Scientist: The target is a bacterial predicted DNA-binding protein of the MmcQ/YjbR family: MIDDEVAARLRDICLGLPETEEQPFGGHTAPSFRVRGKLFVMTSEDGRSMTFKAGPGVQEALVGSQPERFFVPPYVGAKGWVGAWLTAVHDWDELDELIRDSYRLVAPRRLAALLDG

The starting antibody Fv, numbered sequentially along each chain, is: VH: EVQLVQSGAEVKKPGSSVKVSCKASGGSSKDYGNSWVRQAPGQGLEWMGVIYTRNGKINYAQKFQGRVTITADESTSTAYMELSSLRSEDTAVYYCARMFDYGGLDYIEYWGQGTLVTVSS VL: NFMLTQPHSVSESPGKTVTISCTRSSGSITSNLVQWYQQRPGSAPTTVIYEYDERPSGVPDRFSGSIDSSSNSASLTISGLKTEDEADYYCQSQDSSLETLVFGGGTKLTVL

This is the structural model for those sequences.
């Protein structure tokens, strides 16, 4: 189970972005966040990790430089997603920026531009 | 890479049952949905139901509720679909289809080769 | 619950571009992701577009997907048509409230 304080913080960041929603599906019950139907942040069912989409080269850089904090998630890692341990040190300013970058990669250009205003 | 291999074609009498298997090999994820989709001759794709391995959750299309049973055996990486009280209109190719259930992904990525079930009197 | 409506058939000449529509009957097309499958005669379907506009590895970039909120539809566009593109194409979405998959009726593409 994801820690209540961590979940609240993720919801604050993710649902504060334009036109987002939290919507589970399938066998997944942990928090998942979408913009116009596309996922940009997922959390694991056991609450120990979150995943986000990263730009070219970012997965390798994060995992290579900080393997105790970041990992290549199974399956979606081949699609450029990055896992972050939520049981490790929580630098929320850094996580906020990574989440916003994931949103920019996933959202329509018009919505992504609102983050810069 | 995931490969899905289904059991062979079957010929059945009306009123009987059929059980189709789907064995998976490859892949790294243990959390997935296994859907069953059928296609009658000359017709489109029709979703029958799904089982998710994470929690054993099962959903059936309303049309098949009461006649279909979907199961999975994780020790053999094999999913099963059983359709009872067969009628001639159940003649179709039955596909197993793997849906990824990792953090909210909800689409079919891999398809089995299909199993033809013919129901004839 | 909702239905996805596709044209029954489309045809076009090699080298040209075709667009296949997938219109959602109720609720917004943006509420649930749309996938596209190709099924060549005698073969199992394969995924050519997922999440509205993403291509799996190995699918040529002449296949593209899009959505249009005003017409409540998704579209599959195939440019530079080749004879090997002749197939049936299905769109698919999910009904989140019923937790079921919804397929369109399929479109037969003929390349003349």

Colleague: Every structure and effect here is predicted, with no binding measurements involved.

Scientist: What comes of swapping heavy-chain Ser28 to Gly and Tyr102 to Arg?

Colleague: The pair is expected to hurt badly. Ser28 only grazes target Tyr75, while Tyr102 rests against target Pro74 and Val76. The variant has no reliable placement on the target. A charged arginine probably suits that nonpolar patch poorly, though the two swaps cannot be separated.

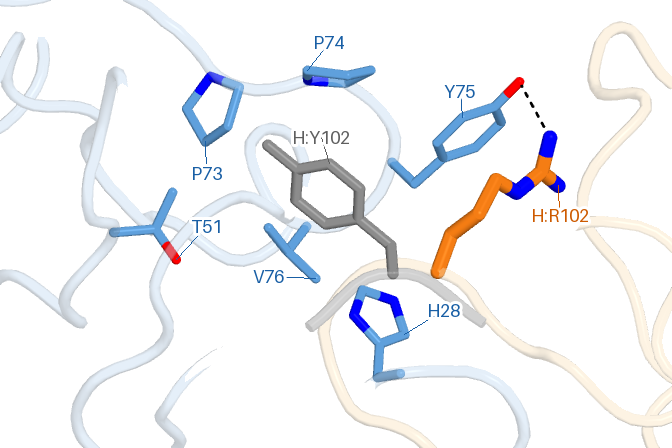
Heavy-chain Tyr102 to Arg near target Pro74, Tyr75 and Val76, with the old side chain gray, the new one orange and target residues blue. The close-ups each come from a single predicted structure, whose polar contacts are dashed; only those that persist from model to model count as bonds in the text.

Scientist: And heavy-chain Tyr52 to Gln with Asp106 to Phe?

Colleague: These are also expected to hurt greatly. Tyr52 lies over target Gly26 and Gly27, and Asp106 against target Phe25, but afterward the binding arrangement is uncertain. Either losing one ring or adding another could upset the fit to this loop. The starting sequence remains the working design.

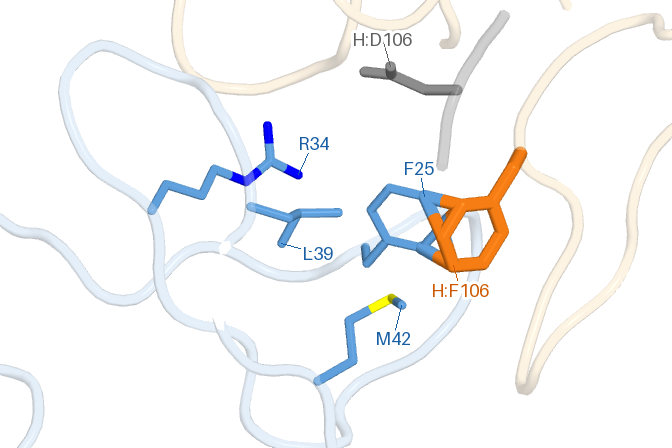
Heavy-chain Asp106 to Phe, with target Phe25, Arg34, Leu39 and Met42.

Scientist: What about light-chain Leu33 to Ala?

Colleague: That is expected to help a great deal, and it joins the working design. Leucine sits against target Gly37 and Lys38, whereas alanine just brushes target Arg34. Light-chain Glu51 and Glu54 gain salt bridges to target Arg34 and Lys79, respectively, and light-chain Tyr52 shifts from target Lys38 to Gly37. The smaller side chain may let opposite charges approach, outweighing a lost hydrogen bond between heavy-chain Asp101 and target Gly27.

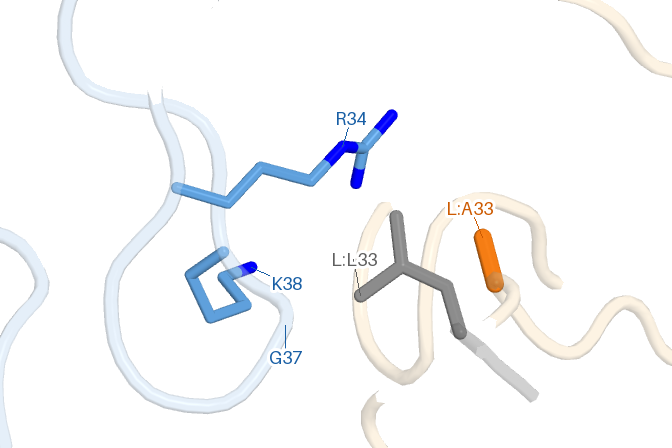
Light-chain Leu33 to Ala, with target Arg34, Gly37 and Lys38.

Scientist: How do heavy-chain Asp106 to Asn and light-chain Asp53 to Arg fare?

Colleague: Together they are expected to hurt severely. Asp106 meets target Phe25 and Asp53 forms a salt bridge with target Lys38, but the variant cannot be placed with confidence. Putting a positive charge beside that lysine is a plausible cause, although the asparagine may contribute.

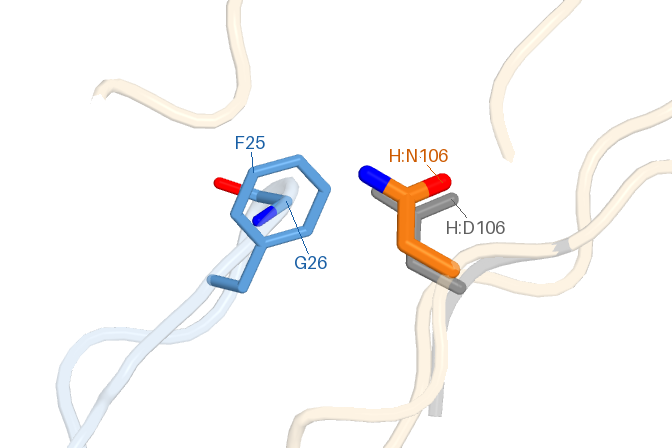
Heavy-chain Asp106 to Asn, laid onto the working design's pose beside target Phe25 and Gly26.

Scientist: What does heavy-chain Tyr52 to Gln do alone?

Colleague: It is expected to hurt badly, again leaving no dependable model of the complex. Target Gly26 and Gly27 expose backbone that a flat ring can cover, and flexible glutamine is probably a poor substitute. This swap could be enough to explain its earlier pairing with Phe106.

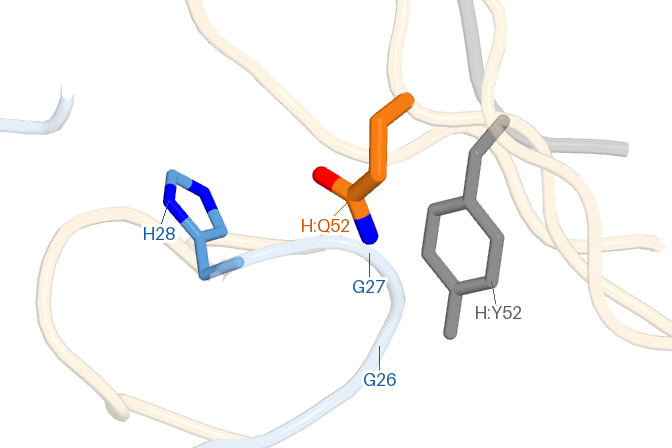
Heavy-chain Tyr52 to Gln, with target Gly26, Gly27 and His28.

Scientist: Suppose heavy-chain Ser29 goes to Trp and Asp106 to Thr?

Colleague: This variant is expected to help, and both swaps carry forward. Ser29 touches target Tyr75, yet tryptophan finds no lasting contact. Threonine keeps the contact with target Phe25 and may suit its ring better than charged aspartate does. Heavy-chain Asp31 gains a hydrogen bond to target Tyr75, while heavy-chain Lys57 and Asp101 bond to the target backbone at Gly26 and Gly27. Contacts from heavy-chain Arg54 to target Glu45 and light-chain Arg55 to target Lys79 disappear. Neither swap can take the credit alone.

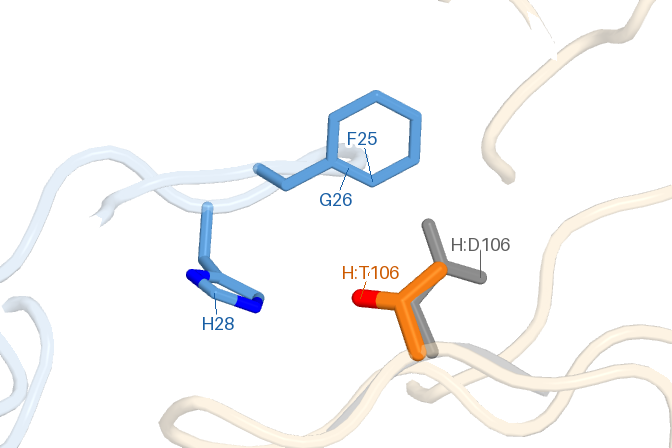
Heavy-chain Asp106 to Thr, with target Phe25, Gly26 and His28.

Scientist: And light-chain Glu99 to Tyr?

Colleague: That swap is expected to hurt. Glutamate scarcely reaches target Phe25. Tyrosine settles against it, but the backbone of light-chain Thr30 loses its hydrogen bond to target Gln23. The added bulk may disturb the neighboring fit.

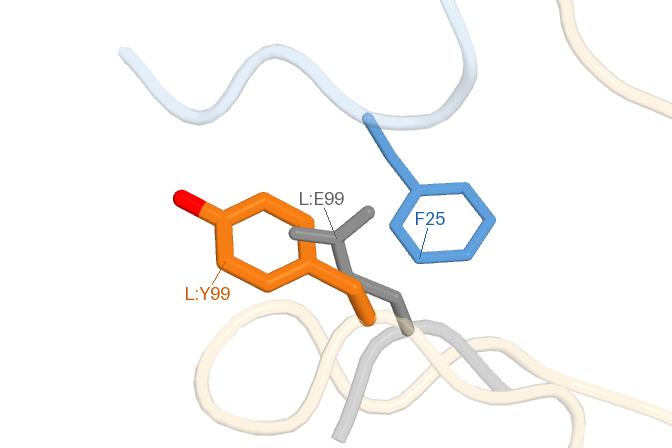
Light-chain Glu99 to Tyr, with target Phe25.

Scientist: What about light-chain Glu99 to Trp with heavy-chain Asp31 to Leu?

Colleague: The combination is expected to hurt. Tryptophan reaches target Gly26 and Gly27, while leucine stays against target Tyr75 without aspartate's hydrogen bond. Heavy-chain Lys57 also lets go of target Gly26, as light-chain Leu101 does of target Phe25. Crowding, the lost bond to Tyr75 or both could be responsible.

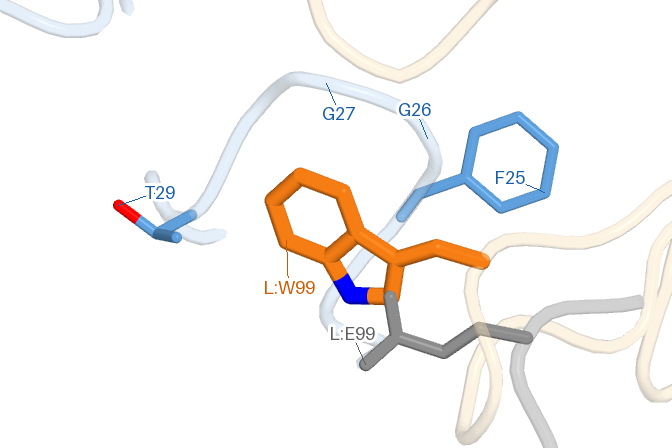
Light-chain Glu99 to Trp, with target Phe25, Gly26 and Gly27.

Scientist: How does heavy-chain Leu105 to Val compare?

Colleague: It is expected to make little difference, so leucine stays. The shorter valine nearly loses leucine's contact with target Leu39, and heavy-chain Asn55 loses a hydrogen bond to target Gly27. The contacts do not explain why this costs so little.

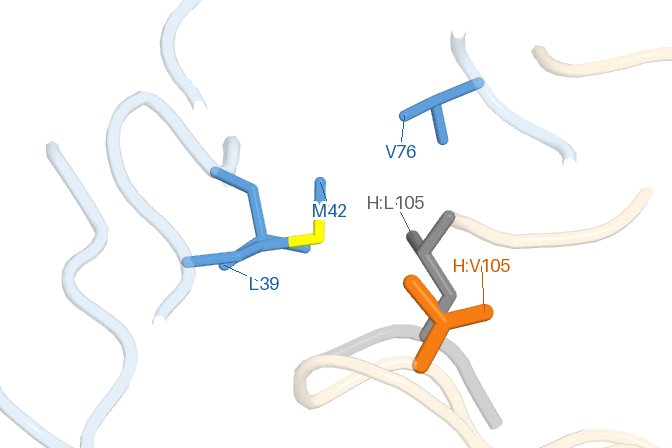
Heavy-chain Leu105 to Val, with target Leu39, Met42 and Val76.

Scientist: And heavy-chain Gly104 to Leu?

Colleague: Leucine there is expected to hurt greatly. It keeps glycine's backbone hydrogen bond to target Arg34 and adds contacts with target Pro24, Phe25, His28 and Ser32. Although the light chain gains some contacts, light-chain Thr30 loses its bond to target Gln23, and heavy-chain Lys57 its bond to target Gly26. A side chain here may distort how the loops meet.

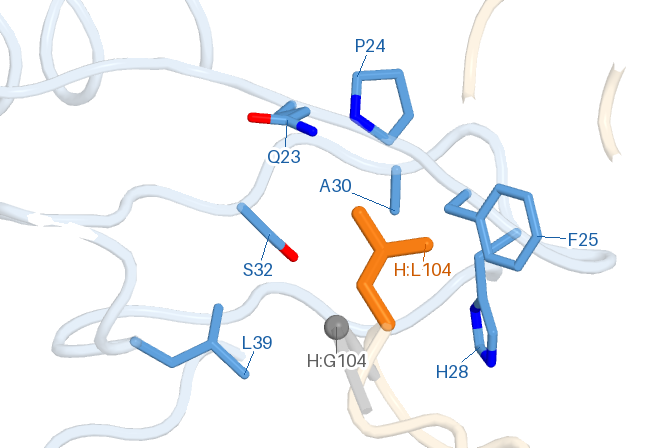
Heavy-chain Gly104 to Leu, with target Pro24, Phe25, His28 and Ser32.

Scientist: What happens with heavy-chain Tyr52 to His?

Colleague: It is expected to hurt. Histidine still covers target Gly26 and Gly27, but heavy-chain Lys57 and Asp101 lose their bonds to that backbone, and light-chain Thr30 its bond to target Gln23. Regained contacts with target Glu45 and Lys79 apparently do not compensate. A smaller ring seems to replace tyrosine only partly, though better than glutamine does.

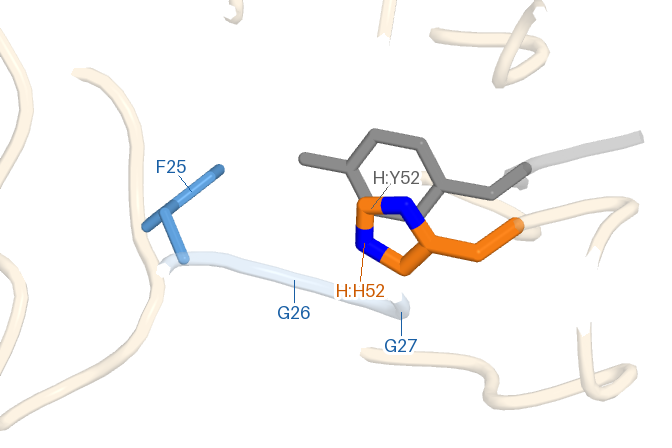
Heavy-chain Tyr52 to His, with target Phe25, Gly26 and Gly27.

Scientist: How about heavy-chain Gly104 to Trp?

Colleague: This is expected to hurt severely. The backbone bond to target Arg34 persists, and tryptophan adds packing around target Pro24, Phe25 and Thr29, plus hydrogen bonds to target Ala30 and Ser32. Light-chain Thr30 again loses its bond to target Gln23. As with leucine, extra contacts seem a poor trade for glycine's small size or backbone freedom.

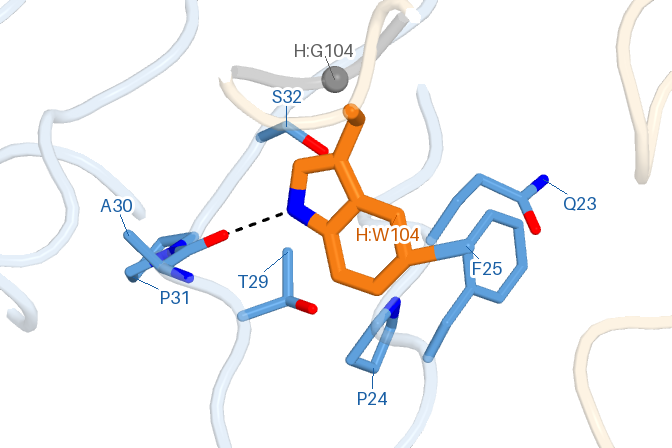
Heavy-chain Gly104 to Trp, with target Pro24, Phe25, Thr29, Ala30 and Ser32.

Scientist: And heavy-chain Phe100 to Leu?

Colleague: That is expected to help, and the working design takes it on. Both side chains lean on target Tyr75, so a ring appears unnecessary. Target Lys79 exchanges a hydrogen bond with light-chain Tyr50 for one with the backbone of light-chain Arg55. These shifts do not clearly account for the gain.

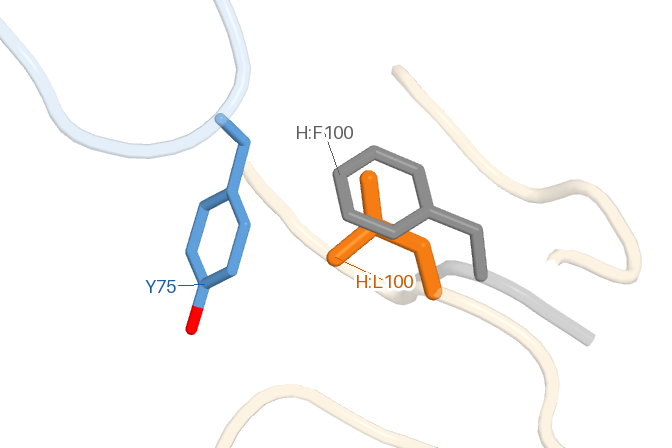
Heavy-chain Phe100 to Leu, with target Tyr75.

Scientist: What does light-chain Ser31 to Thr do?

Colleague: It is expected to be about neutral, so serine remains. Serine skims target Gln23, and threonine only brushes target Glu21 and Gln23. An extra methyl group probably matters little at so loose a contact.

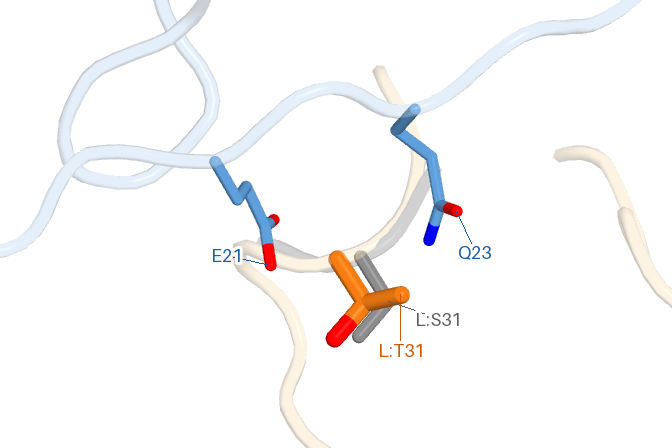
Light-chain Ser31 to Thr, with target Glu21 and Gln23.

Scientist: Which design comes out best overall?

Colleague: The one combining light-chain Leu33 to Ala with heavy-chain Ser29 to Trp, Phe100 to Leu and Asp106 to Thr. It is predicted to be far better than the start, with a confidently modelled interface: VH: EVQLVQSGAEVKKPGSSVKVSCKASGGSWKDYGNSWVRQAPGQGLEWMGVIYTRNGKINYAQKFQGRVTITADESTSTAYMELSSLRSEDTAVYYCARMLDYGGLTYIEYWGQGTLVTVSS VL: NFMLTQPHSVSESPGKTVTISCTRSSGSITSNAVQWYQQRPGSAPTTVIYEYDERPSGVPDRFSGSIDSSSNSASLTISGLKTEDEADYYCQSQDSSLETLVFGGGTKLTVL

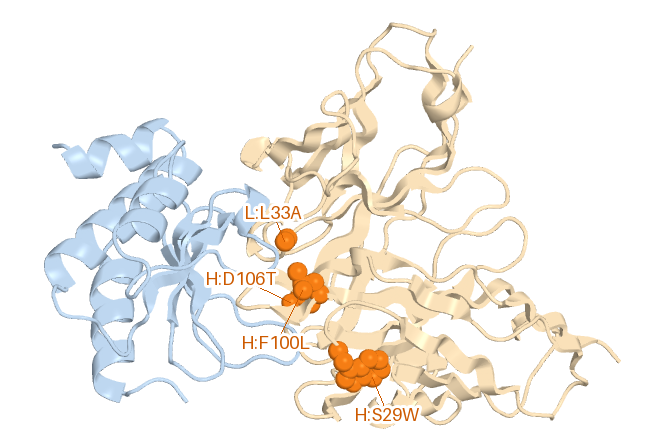
The whole final complex, with the target pale blue, the binder pale orange and side chains that differ from the start as orange spheres.

Scientist: So what does this target want from a binder?

Colleague: The predictions favor a close fit to the target loop from Phe25 to His28. On the heavy chain, that means tyrosine at 52 over the glycines, hydrogen bonds from Asn55, Lys57 and Asp101, and perhaps threonine at 106. Around target Tyr75, they favor heavy-chain leucine at 100 and probably Asp31 and Tyr102. Heavy-chain 104 does best as glycine, while 105 accepts leucine or valine near target Leu39.

On the light chain, they favor a small residue at 33 and acidic residues at 51, 53 and 54, facing target Arg34, Lys38, Lys53 and Lys79. They argue against bulk at heavy-chain 104, glutamine or histidine at heavy-chain 52, large rings at light-chain 99 and, less certainly, arginine at heavy-chain 102 or light-chain 53.